Mutating a minibinder against a four-helix bundle

The target was a four-helix bundle protein from Candidatus Peribacteria: MHIRMHEKLIVWQESHKLCVWVYQLTGKFPDRERFGLITQMQRASFSVSANIAEGNRRRTTRDKIRFLNISAASLEEVHSGFFLAKDLQYISLEEFHKTDIFINRVSYLLMRFTIALKNV

The starting binder was a 93-residue minibinder: MTLKQQIALAVYDAAPKMVEKIDDKEALKKAFKDFLGIESDEDAEEFYDRLMSMPGFKKAFKATKKDPDAYYNAEGVEIDDALIEALEEIVGQ

Folding the sequences together gives this model.
């Protein structure tokens, strides 16, 4: 079995799980959002895990931090989209709270990884 | 990367997995060997005892046993920092 290095990182694994959750949940949004909020949130969630994977392959600490910061920004975009989805009643309060917990886990891991790289 | 950075990154990657085993001391000791490179059961026991001797770690460990989601807040910082400190002591020997 050939495992890519980023697939071993917990920060990537949790971001990937979040991405799957976002795709599943946004699939239930009204069809009018197909090319609006659905597409935008799915793109942002994919960007979280993709930029973690990209940063993992960069050689310099500076580049690694840059990509982790992009991941963090995309995560905030996902969070903002879920606030909107909640207020538009596309998701239940329970679904919003579950998503918030998920986002916090990924945010924590991104923060800790970034801090480790910055303390050189 | 510096050795300190390598230790920190390893801890930040391993600790969430180890928290999943927090209720079972023997599983946790095995995780120390699997994820942090502790070589023997004797060394894993000593590592565990060192961690439990740290008041901040002990408090955060207890809170995280009651609520695993606590790890992703201040308790996780305490746990991670204690793991890093204890590992640095081993490597510095």
């Amino acid at each position: 079995m050939h495992i890519r290095m980023h697939e071993k990182l917990i920060v990537w694994q949790e971001s990937h799980k979040l991405c799957v959750w976002v795709y599943q949940l946004t699939g239930k949004f009204p069809d009018r959002e197909r090319f609006g909020l659905i597409t935008q949130m799915q793109r942002a969630s994919f960007s979280v895990s993709a930029n973690i994977a990209e940063g993992n392959r960069r050689r310099t600490t500076r580049d690694k931090i840059r990509f982790l910061n992009i991941s963090a920004a995309s995560l905030e975009e996902v969070h903002s989209g879920f606030f909107l989805a909640k207020d538009l009643q596309y998701i239940s309060l329970e679904e919003f709270h579950k998503t918030d917990i998920f986002i916090n886990r990924v945010s924590y891991l991104l923060m800790r990884f970034t801090i480790a790289l910055k303390n050189v | 990367m510096t050795l300190k950075q390598q230790i920190a990154l390893a801890v930040y990657d391993a600790a969430p997995k180890m928290v999943e085993k927090i209720d079972d001391k023997e599983a946790l000791k095995k995780a120390f060997k699997d994820f942090l490179g502790i070589e023997s059961d004797e060394d894993a026991e000593e590592f565990y005892d060192r961690l439990m001797s740290m008041p901040g770690f002990k408090k955060a460990f207890k809170a995280t046993k009651k609520d695993p989601d606590a790890y992703y807040n201040a308790e996780g910082v305490e746990i991670d920092d204690a793991l890093i400190e204890a590992l640095e002591e081993i490597v510095g020997q």

The site centred on the target's helical stretch from Asn104 to Leu117, together with its Leu9 and Ile10. Binder helix 1 lay against Leu9, Ile10, Phe113 and Ala116, while helices 5 and 6 gathered around Arg105 and Tyr108. Both parts of the binder reached the target's Arg112. Every structure and binding effect here was computed, and none was measured. Each mutant was built from and compared with the incumbent, the best design up to that point.

The first mutant combined Q5L, L9Y and Y72F. Binder Gln5 had hydrogen-bonded to the target backbone at Ala116 and Leu117, binder Leu9 had rested on Phe113 and Ala116, and binder Tyr72 had lain against Arg105, Tyr108 and Leu109. Predicted binding suffered badly, and no reliable pose emerged. Leucine cannot make glutamine's side-chain hydrogen bonds, and tyrosine may have been too bulky at position 9.

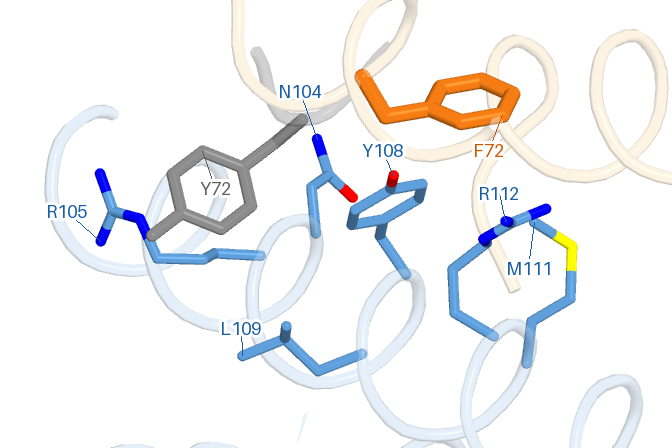
Y72F near target Arg105, Tyr108 and Leu109, with the old side chain gray, the new one orange and target residues blue. Here and below, any dashes link polar atoms that lie close in one sampled model; some don't hold up in repeat predictions, and the text doesn't count them.

Next, Q5W replaced the same glutamine, and D69Y removed the binder aspartate paired with target Arg105. When these entered the incumbent, modelled binding was greatly weakened, with no trustworthy placement. Exchanging a backbone-binding amide and a salt bridge for large rings plausibly loosened both ends of the site.

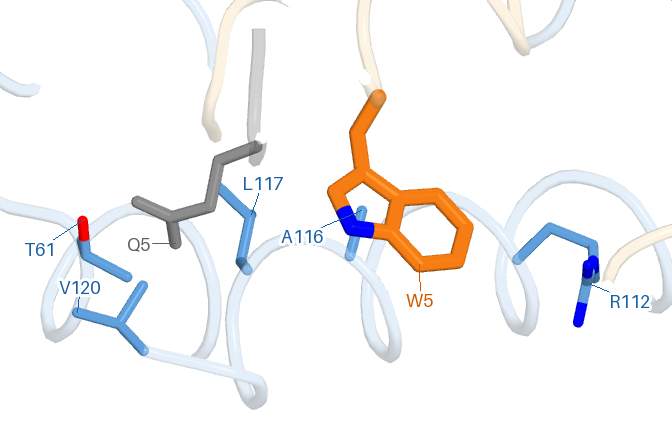
Q5W, overlaid on the incumbent's pose, near target Ala116 and Leu117.

Y12M and D81S changed two binder partners of target Arg112. Tyr12 had hydrogen-bonded to it and packed against it, Phe113 and Ala116, while Asp81 had formed a salt bridge. Carrying both, the binder was predicted to interact far more weakly than the incumbent. Its position was uncertain, but methionine lacks the flat ring and hydroxyl that probably suited the arginine, and serine lacks the charge.

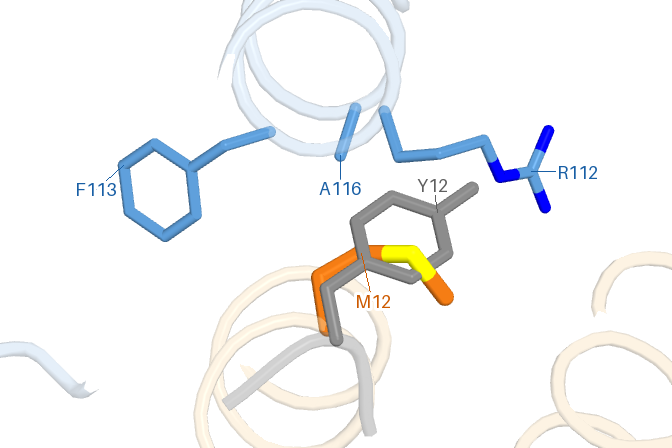
Y12M beside target Arg112, Phe113 and Ala116.

K17A shortened a binder lysine lying on target Ile10, and G76N replaced a glycine whose backbone hydrogen-bonded to target Tyr108. The model indicated severely impaired binding and offered no dependable complex. Alanine may have left Ile10 uncovered, or a side chain at position 76 may have disturbed the local backbone.

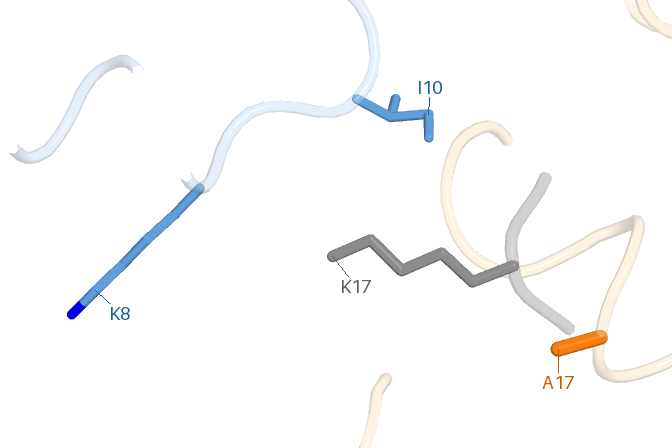
K17A, overlaid on the incumbent's pose, near target Lys8 and Ile10.

Y12F, D13V and K17L then made binder helix 1 more hydrophobic. Tyr12 and Lys17 had met target Arg112 and Ile10, respectively. Asp13 had packed against the target's Leu9, Ile10 and Phe113 and hydrogen-bonded to the Ile10 backbone. Expected binding fell steeply, and the pose was unresolved. Even this oily patch seemed to need polar groups, since valine cannot accept a hydrogen bond from exposed backbone.

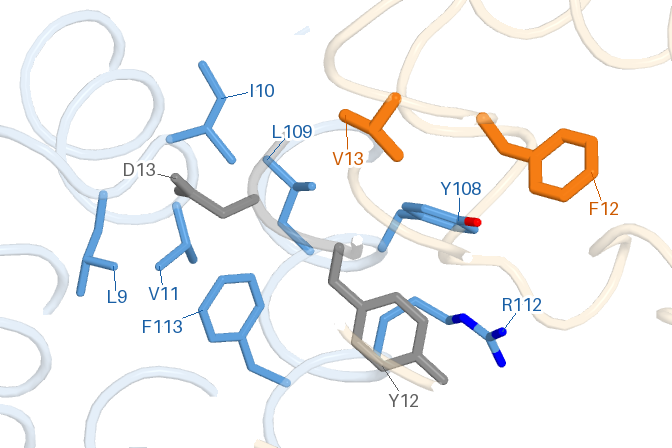
D13V and Y12F, overlaid on the incumbent's pose, near target Ile10, Arg112 and Phe113.

D13T, D69M and D80E altered three binder aspartates, which had engaged the target's Ile10 backbone, its Arg105, and its Tyr108 and Arg112, respectively. With these introduced, computed binding was much weaker, and no convincing arrangement appeared. Only D80E preserved the charge, making the other two mutations the likelier causes.

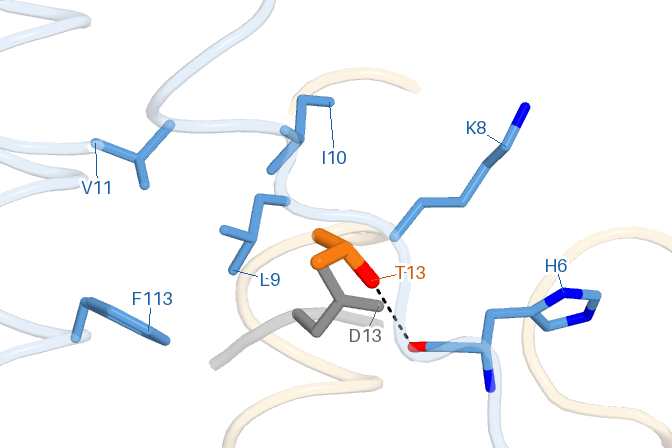
D13T near target Leu9, Ile10 and Phe113.

T2V changed a binder loop residue that had grazed target Val120, and D69Q neutralised the partner of target Arg105. This mutant's predicted interaction was far weaker than the incumbent's, without a settled pose. Tyrosine, methionine and glutamine at position 69 had now all accompanied large losses, suggesting that the negative charge mattered, although none was tested alone.

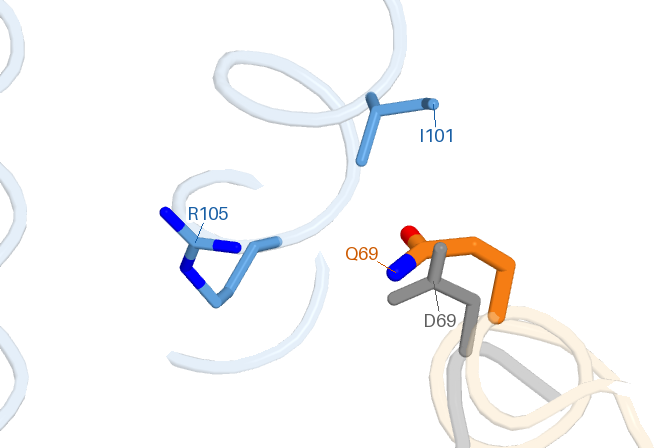
D69Q near target Ile101 and Arg105.

A8L and L9I changed neighbours on binder helix 1. Ala8 had only brushed target Ala116, and Leu9 had sat on Phe113 and Ala116. The model reported improved binding, and this mutant became the incumbent. The new Leu8 reached target Ala116 and Asn119, while Ile9 kept its predecessor's partners. Added packing probably outweighed the loss of binder Gln5's hydrogen bond to Ala116 and of the bonds from binder Tyr12 and Asp81 to Arg112, though neither mutation could be credited alone.

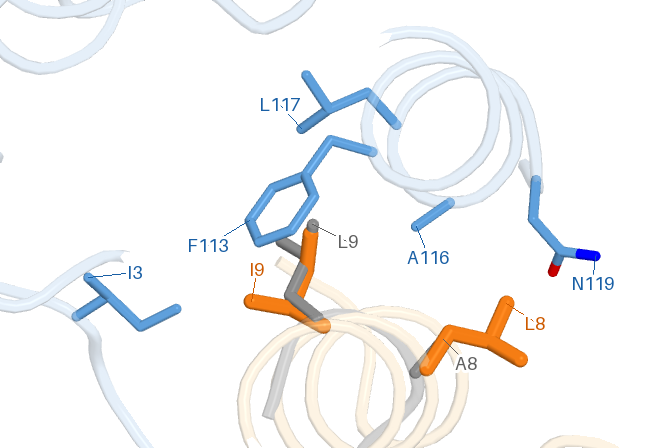
L9I and A8L beside target Phe113, Ala116, Leu117 and Asn119.

Q6E, A15G and A86V, added to that background, changed binder residues with no lasting target contact. Predicted binding deteriorated sharply, and the binder could not be placed with confidence. Contacts offered no explanation, but glycine tends to destabilise helices and may have unsettled helix 1.

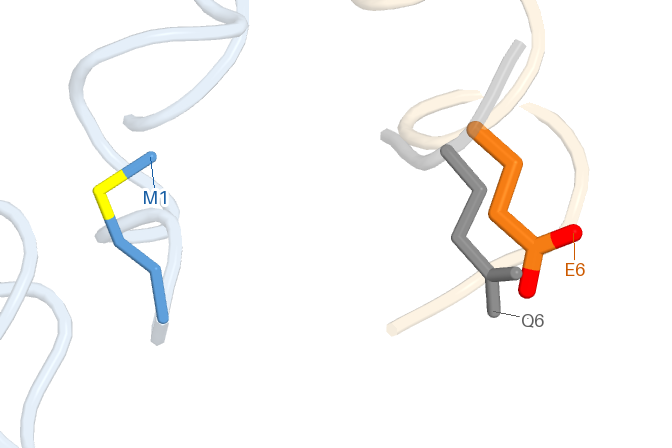
Q6E with target Met1.

Q5I, D13H and K17I followed. In the incumbent, these binder positions had hydrogen-bonded to target backbone: Gln5 at Leu117 and Asn119, Asp13 at Ile10, and Lys17 at Lys8. Once the mutations were introduced, modelled binding weakened greatly, leaving no credible pose. Isoleucine cannot supply such bonds, and histidine differs from aspartate in shape and charge, so helix 1 may have lost its polar anchors.

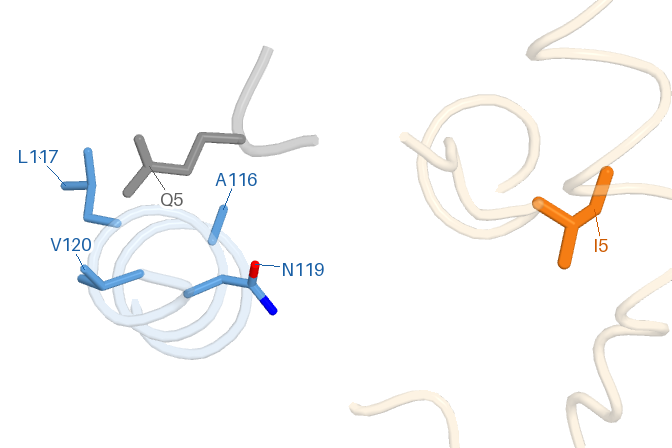
Q5I, overlaid on the incumbent's pose, near target Leu117 and Asn119.

L28A and F35Y changed binder helix 2 residues without steady target contacts, while V77F enlarged a valine whose backbone hydrogen-bonded to target Tyr108. Carrying these, the binder was expected to interact much more weakly than the incumbent. Phe77 reached target Met111 and Arg112, and Tyr35 grazed Ile10. However, binder Tyr12 and Asp13 left target Phe113, binder Pro16 left Ile10, and the Lys17 residues of binder and target came close enough to repel. The helix 2 mutations may have disturbed the support for helix 1.

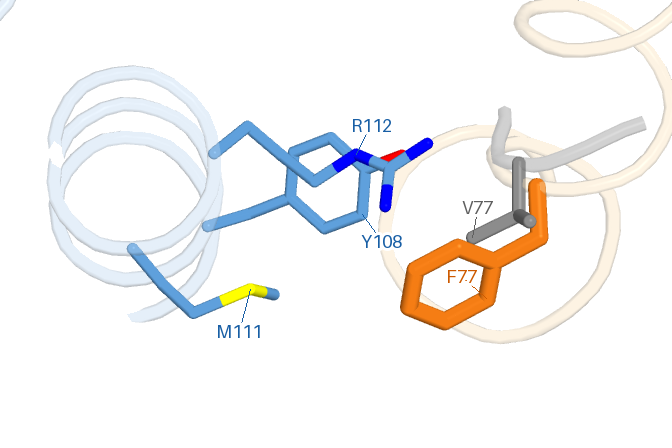
V77F beside target Tyr108, Met111 and Arg112.

I9L restored the original leucine where binder Ile9 had packed on target Phe113 and Ala116, and D13N neutralised the aspartate bonded to the target's Ile10 backbone. The calculation pointed to heavily impaired binding. Yet binder Leu9 kept the same partners, Asn13 bonded to the backbone of target Lys8 and Ile10, and Tyr12 regained its bond to Arg112. These contacts did not explain the loss, though aspartate's charge or isoleucine's shape may have mattered.

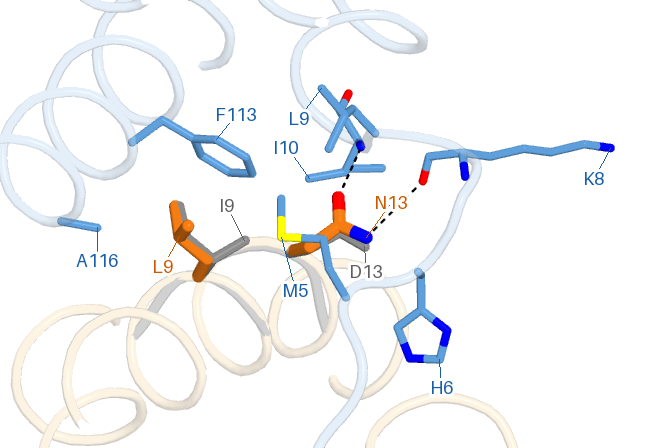
D13N and I9L near target Lys8, Ile10, Phe113 and Ala116.

Q6T changed a binder residue without a stable contact, and Y72L removed the ring lying across target Arg105, Tyr108 and Leu109. Computed binding suffered greatly, and no pose was dependable. Leucine probably covered that surface poorly. Phenylalanine had also appeared here in an unsuccessful mutant, so a ring alone could not be assumed sufficient.

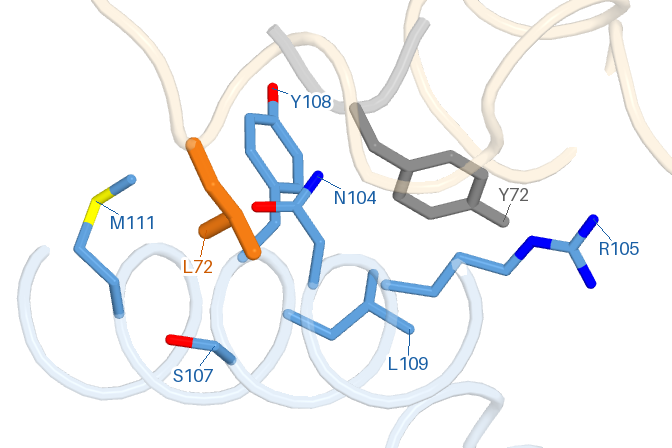
Y72L, overlaid on the incumbent's pose, near target Arg105, Tyr108 and Leu109.

Q5M replaced the binder glutamine bonded to the backbone of target Leu117 and Asn119, and F35W enlarged a binder residue with no persistent target contact. Introducing them left predicted binding much weaker and the placement unclear. Like leucine, tryptophan and isoleucine before it, methionine lacked the amide that position 5 seemed to need, though Trp35 could also have strained the fold.

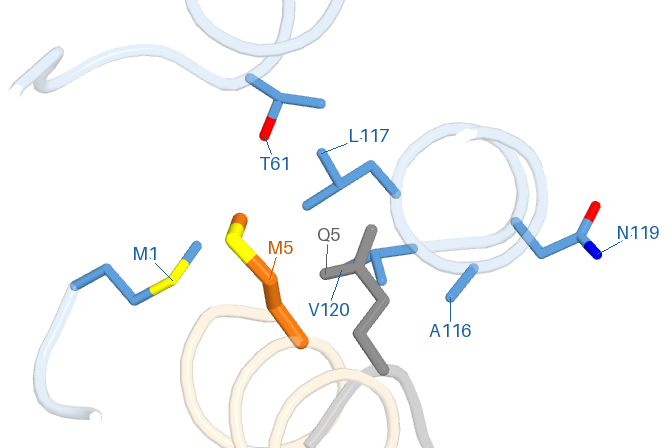
Q5M near target Ala116, Leu117 and Asn119.

Another mutant combined A15G, V77F and D80E. Binder Ala15 had made no steady contact, Val77 had bonded through its backbone to target Tyr108, and Asp80 had engaged Tyr108 and Arg112. Its modelled interaction was far weaker than the incumbent's. Phe77 packed on target Tyr108, Met111 and Arg112, and Glu80 kept the aspartate's bonds while also leaning on Tyr108. But the pose shifted, pulling binder Tyr12 and Asp13 off Phe113 and Pro16 off Ile10. Glycine within helix 1 was again a suspect.

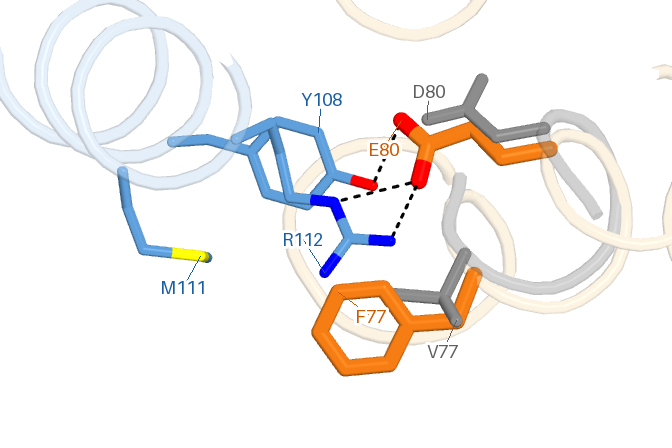
V77F and D80E beside target Tyr108, Met111 and Arg112.

V77F and D80E were then applied to the same binder neighbours of target Tyr108 and Arg112, alongside Q6E at a position without steady contacts. The prediction was improved binding, and all three mutations were kept. Phe77 covered target Tyr108, Met111 and Arg112, while the longer Glu80 packed against Tyr108 and retained its hydrogen bond and salt bridge. Binder Tyr12 bonded to Arg112 again, and binder Asn73 gained a hydrogen bond to Asn104. Because Glu6 still made no steady contact, the preceding loss probably came from A15G, though a benefit from Q6E could not be excluded.

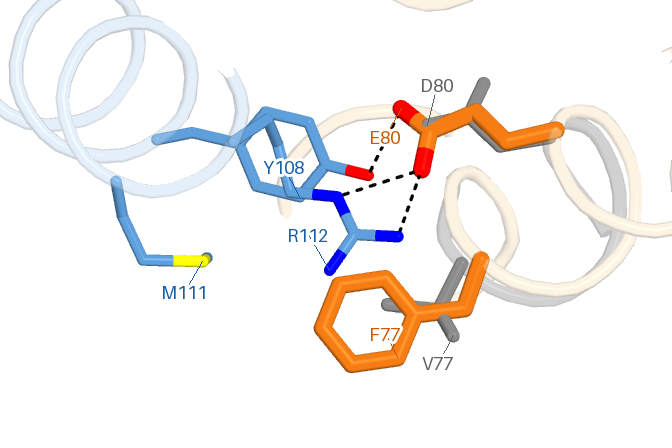
V77F and D80E with target Tyr108, Met111 and Arg112.

This mutant was the best overall, carrying Q6E, A8L, L9I, V77F and D80E. It had a confidently modelled interface and was predicted to bind far better than the starting binder.

Its sequence was: MTLKQEILIAVYDAAPKMVEKIDDKEALKKAFKDFLGIESDEDAEEFYDRLMSMPGFKKAFKATKKDPDAYYNAEGFEIEDALIEALEEIVGQ

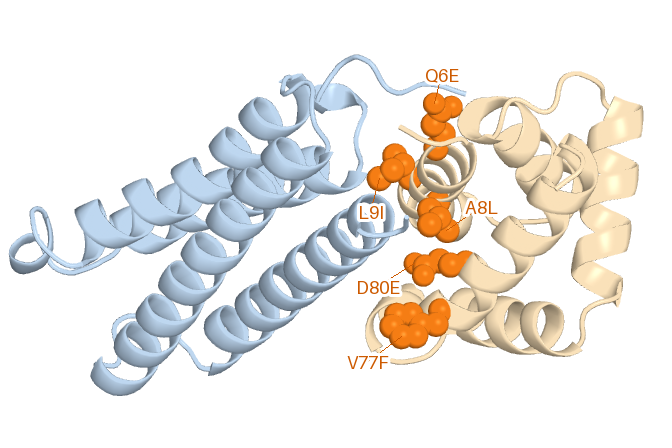
The whole final complex, with the target pale blue, the binder pale orange and side chains differing from the start as orange spheres.

For this target, the predictions favored hydrophobic packing held in place by polar anchors. On binder helix 1, that meant aliphatic Leu8 and Ile9 over the target's Phe113 to Asn119 stretch, Tyr12 against Arg112 and Phe113, and Pro16 on Ile10 and Leu109. Binder Gln5, Asp13 and Lys17 supplied hydrogen bonds to exposed target backbone. On helices 5 and 6, the predictions favored aromatic rings at 71, 72 and 77 around target Tyr108, with acids at 69 and 80 facing Arg105 and Arg112. They argued against hydrophobic replacements for the polar anchors, neutralising Asp13 or Asp69, glycine within helix 1, and disturbing Leu28 or Phe35 in helix 2. Since mutations always came in groups, these preferences for individual positions remained inferences.